Side-chain replacements in a minibinder against a Pseudomonas DUF4440 protein

The binder covered a mostly helical surface of a DUF4440 domain-containing protein from Pseudomonas, where leucines and an alanine formed a nonpolar patch among charged and polar residues. Every structure and binding outcome described here came from computation rather than experiment.

Target sequence: MGALFAPLSEARTCNAGIEGNQLLVKQMDIRLEILALEQLLLEPAARKNDRLLKQLLAEDFVEFGARGKSWTKAQVIAGLKSQTVSKRTIEDFKLRVLADGVALATYLCRHQSADGDESLSLRSSVWKTYEGDWRMVFHQGTGLSE

Starting binder sequence: NHEEEMKGFPPELIKSFRKGMRLLRKLVKASKDEKEFKKLEKEFHKFMRQHSMEDKEKLVQVFFKALRKEGVESKDILRLIIVMSRSQ

The 88-residue binder met this surface mainly through helices 4 and 5. Each mutant carried one replacement and was compared with the parent sequence, meaning the best design at that point.

1. The E57->Y mutant was predicted to bind far less avidly than the parent sequence. On binder helix 4, E57 had formed a salt bridge with target R31 and rested against target L32. Tyrosine removed the charge and added bulk, but the mutant could not be placed reliably on the target, leaving its contacts unknown.

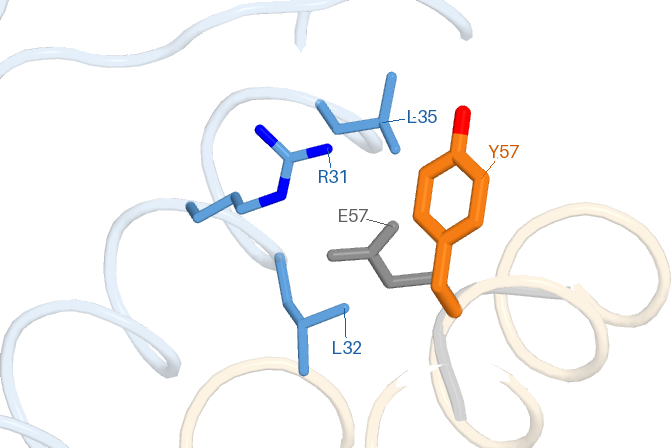
E57->Y laid onto the parent's pose near target R31, L32 and L35, with the old side chain gray, the new one orange and target residues blue. The close-ups each come from a single predicted structure, whose polar contacts are dashed; a bond that most other predictions lack is treated as absent in the text.

2. With E57->Q, the binder was expected to grip the target far worse. Again, no dependable binding arrangement emerged. Glutamine is close to glutamate in size but neutral, so the two mutants together suggested that the negative charge facing target R31 mattered.

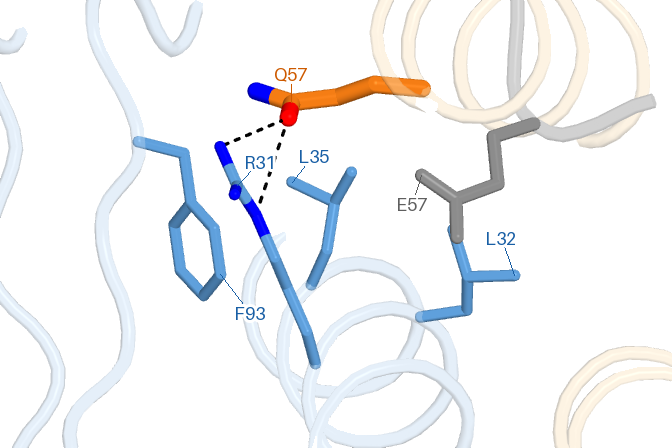
E57->Q with target R31, L32, L35 and F93.

3. What I81->L produced was much weaker predicted binding. On binder helix 5, I81 had nestled against target E33, A36 and L37. Leucine is similarly hydrophobic but branches farther from the backbone, which pointed to a shape requirement, although the modelled complex was too uncertain to show one.

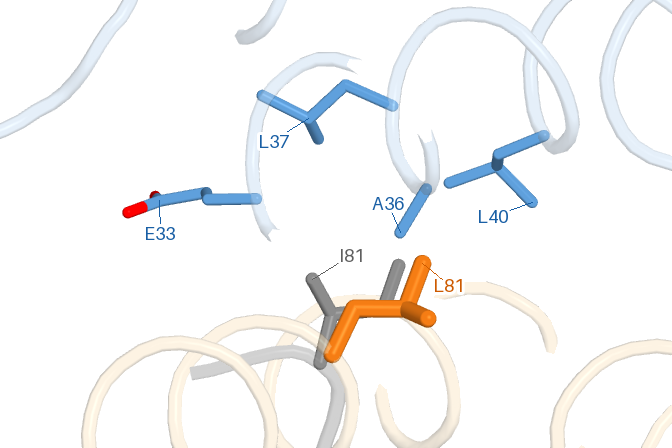
I81->L with target E33, A36, L37 and L40.

4. Binding was computed for R68->V, which helped. Binder R68, on helix 4, had made a salt bridge with target E43. Valine made no lasting target contact in this model, while binder L78 gained one with target L52. Removing the long arginine may have let the helices settle better, though the contacts did not establish this. V68 was carried forward.

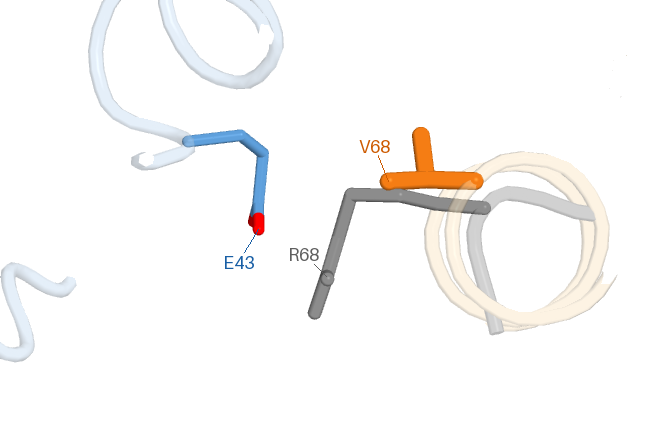
R68->V with target E43.

5. I81->L, now in the binder carrying V68, greatly weakened predicted binding. Leucine touched target A36 and L40 but lacked isoleucine's contacts with target E33 and L37. Moving the branch point apparently drew the side chain away from part of its seat.

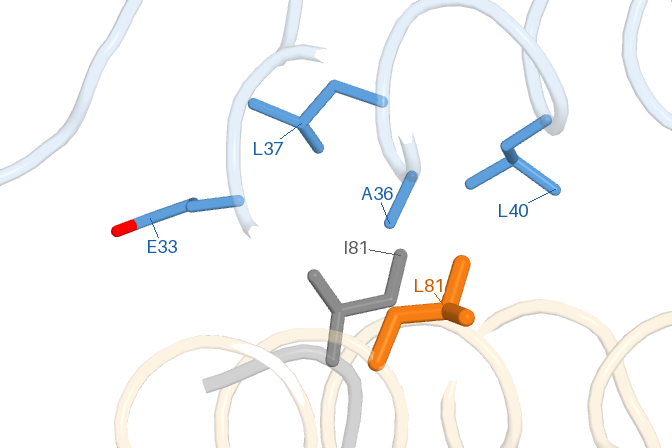
I81->L in the V68 background, with target E33, A36, L37 and L40.

6. The I82->K mutant showed far better modelled binding. On binder helix 5, I82 had only grazed target E33. Lysine formed a salt bridge with target D133 and a hydrogen bond to the backbone of target G132. Elsewhere, binder F64 traded target Q39 and L40 for A36, binder K65 reached target E43, and binder S85 left target L32. A long, positive side chain probably suited this acidic edge of the site, and K82 joined the parent sequence.

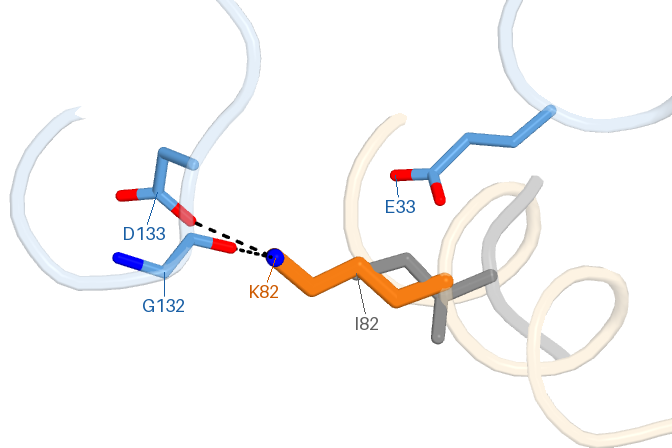
I82->K with target E33, G132 and D133.

7. The F64->V mutant was predicted to bind more avidly than the parent sequence. On binder helix 4, phenylalanine had been touching only target A36, whereas the smaller valine met A36, Q39 and L40. Binder E57 and S85 gained packing against target L32, and binder S87 made a backbone hydrogen bond to target D29, although binder Q88 lost target V25. Removing the ring plausibly allowed a closer fit. V64 was retained.

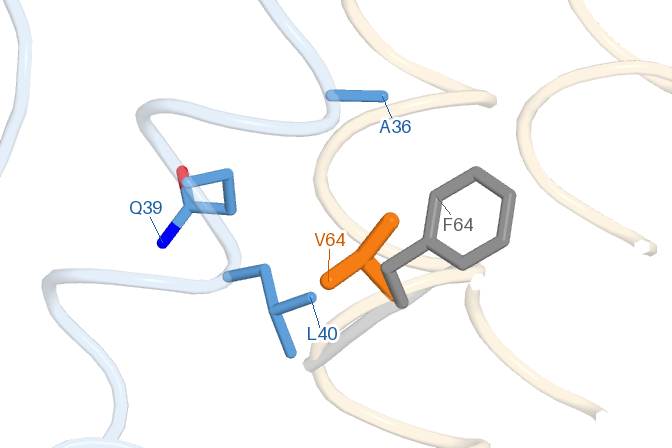
F64->V with target A36, Q39 and L40.

8. With M53->E, the binder was expected to grip the target about the same. Binder M53, on helix 4, had lain across target M28, R31 and L32. Glutamate merely brushed M28, and binder E57 lost its packing against target R31. The methionine contacts therefore seemed dispensable, but the parent sequence kept M53.

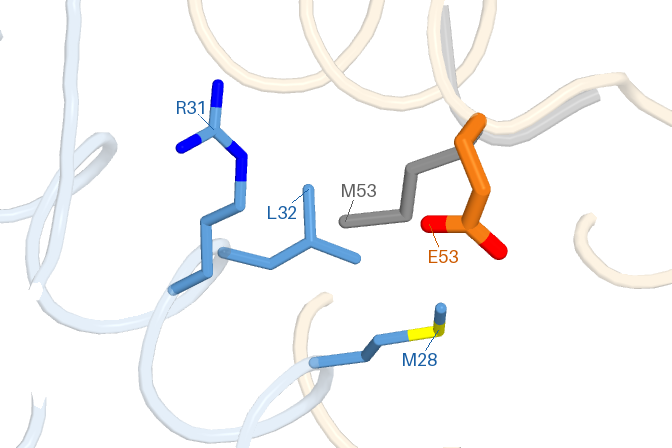
M53->E with target M28, R31 and L32.

9. What I81->V produced was essentially unaltered predicted binding. Valine kept the contacts with target E33, A36 and L37, losing only the one that I81 now made with target L40, while binder K65 gained a salt bridge to target E43. Valine and isoleucine both branch at the beta carbon, which may explain why they served where leucine did not. I81 stayed.

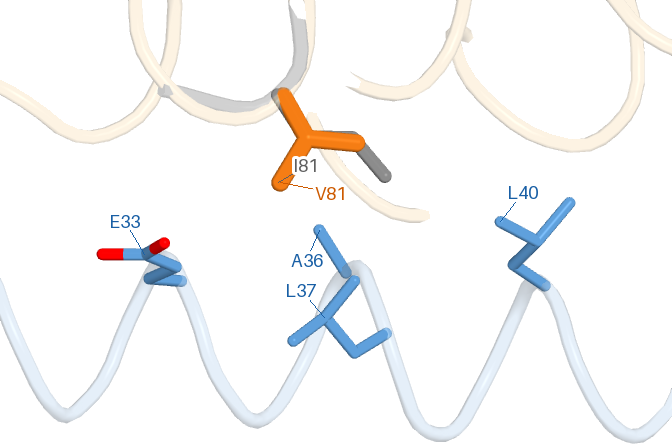
I81->V with target E33, A36, L37 and L40.

10. Binding was computed for S74->E, which neither helped nor hurt appreciably. On binder helix 5, glutamate preserved serine's contact with target L52 and added packing and a salt bridge with target R51, while binder E57 lost packing against target R31. The cost of stripping water from the charges may have offset their attraction. The replacement was not kept.

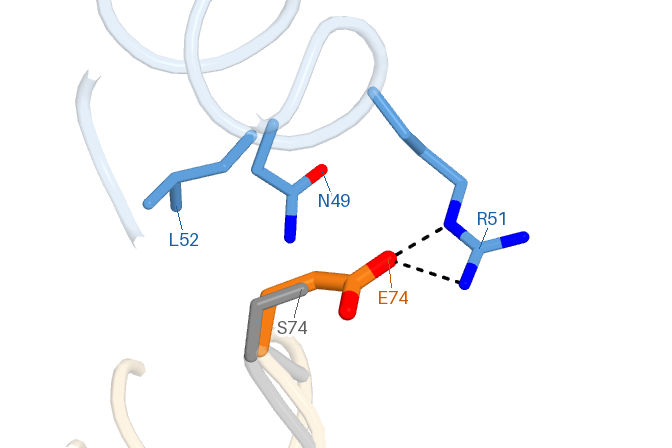
S74->E with target N49, R51 and L52.

11. V60->F in the binder left predicted binding about as it was. Valine, on helix 4, had touched target A36, whereas phenylalanine leaned on target L32. Binder E57 lost packing against target R31 and L32, and binder K65 gained a salt bridge with target E43. The ring appeared to redistribute contacts without net benefit, and V60 remained.

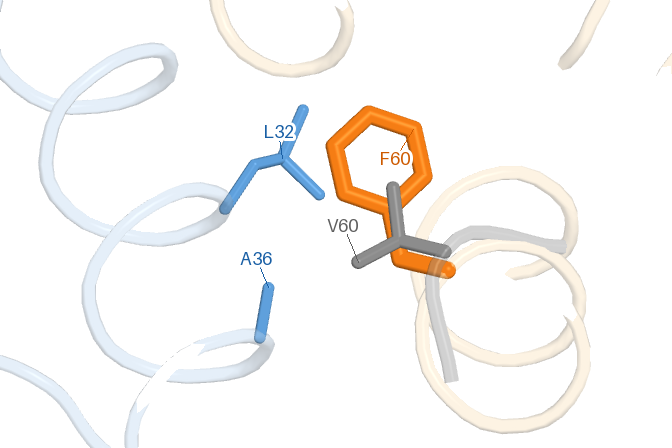
V60->F with target L32 and A36.

12. The I14->K mutant showed practically unchanged modelled binding. This position lay on binder helix 2, and neither side chain engaged the target consistently, which probably explained the tolerance. Binder L78 lost its contact with target Q55 at no evident cost. I14 was kept.

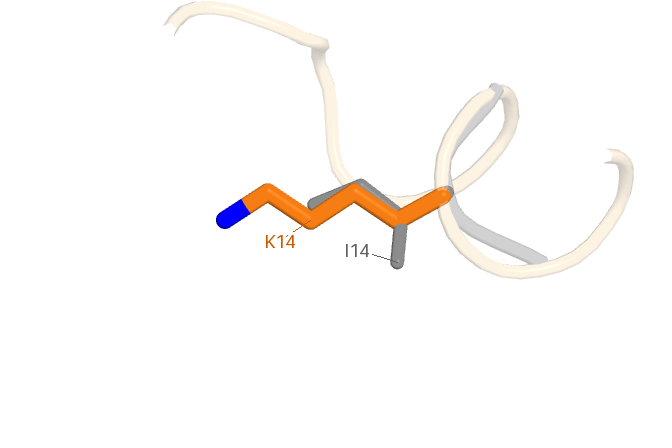
I14->K, with no target residue near enough to be drawn.

13. The V64->H mutant was predicted to bind less avidly than the parent sequence. Histidine met the same target residues as valine: A36, Q39 and L40. However, binder M53 lost target R31 and L32, and binder K56 also lost L32. New links from binder V60, K65 and S74 to target L32, E43 and Q55, respectively, evidently did not compensate. A polar ring probably fitted this largely nonpolar spot poorly, and V64 stayed.

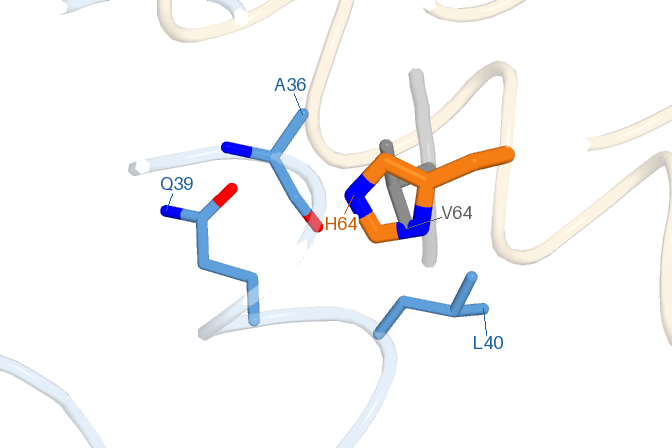
V64->H with target A36, Q39 and L40.

14. With Q61->N, the binder was expected to hold the target about as well. The shorter amide on helix 4 kept its packing and hydrogen bond with target Q39 but no longer reached target L35. Packing also lapsed between binder E57 and target R31 and L32, and between binder L78 and target Q55. The preserved hydrogen bond may have sufficed. The parent sequence kept Q61.

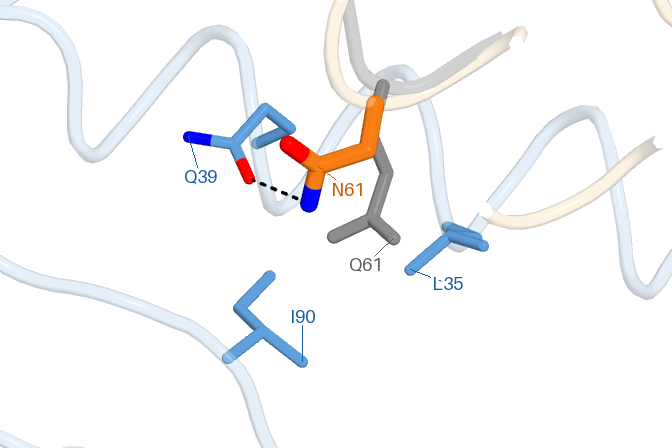
Q61->N with target L35, Q39 and I90.

15. What S85->K produced was little change in predicted binding. Binder S85, on helix 5, had touched target L32 and E33, and lysine gave up L32 while adding a salt bridge to E33. Binder S87 and Q88 gained contacts with target M28 and V25, respectively, while binder E57 lost target L32 and binder L78 lost target Q55. Gains and losses seemed to cancel, and S85 remained.

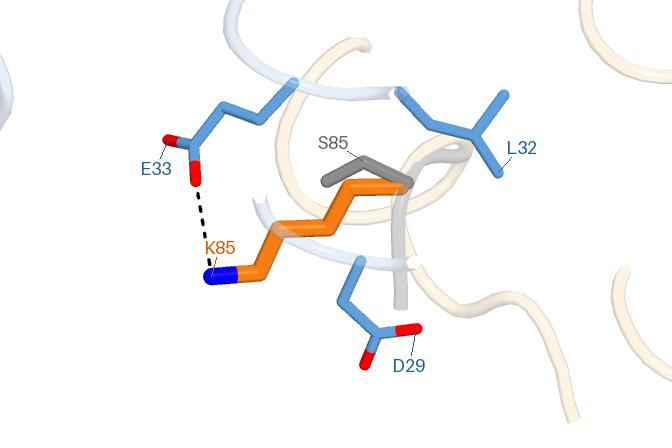
S85->K with target D29, L32 and E33.

16. Binding was computed for V64->L, which made no clear difference. Leucine kept valine's contacts with target A36, Q39 and L40, although binder E57 lost packing against target R31 and L32. Set beside phenylalanine and histidine, this suggested that the position preferred aliphatic side chains to rings, with some latitude in size. V64 was kept.

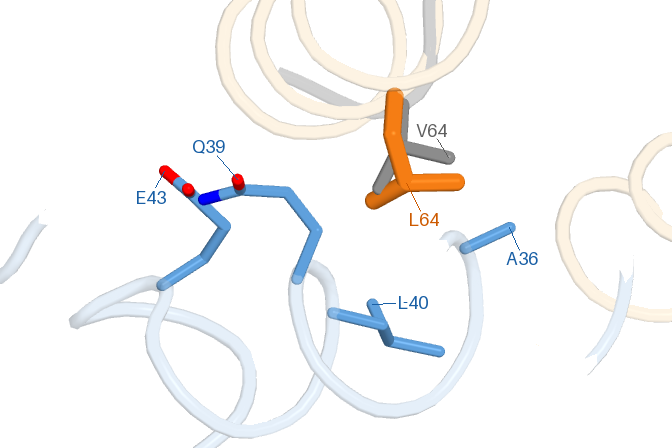
V64->L with target A36, Q39, L40 and E43.

The best design overall was mutant 7, which combined R68->V, I82->K and F64->V. It had a confidently modelled interface and was predicted to bind far better than the starting binder.

Final binder sequence: NHEEEMKGFPPELIKSFRKGMRLLRKLVKASKDEKEFKKLEKEFHKFMRQHSMEDKEKLVQVFVKALVKEGVESKDILRLIKVMSRSQ

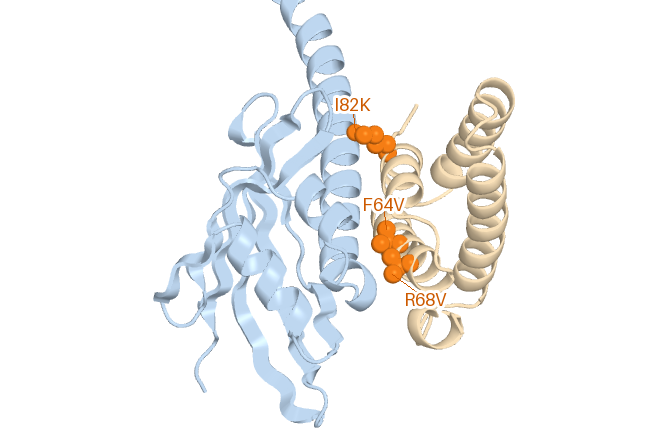
The whole final complex, with the target pale blue, the binder pale orange and the replaced binder side chains V64, V68 and K82 as orange spheres.

Against this target, the predictions favored an aliphatic center flanked by complementary charges. At the center, binder position 81 called for beta-branched isoleucine or valine against target E33, A36 and L37, and position 64 for valine or leucine against target A36, Q39 and L40. On the flanks, they favored binder E57 facing target R31, binder K82 reaching target E33, G132 and D133, and valine over arginine at binder position 68. Binder positions 53, 60, 61, 74 and 85 each tolerated the one replacement tried, and extra salt bridges from 74 or 85 brought no predicted gain. The choices to avoid were a neutral residue at 57, leucine at 81 and a ring at 64.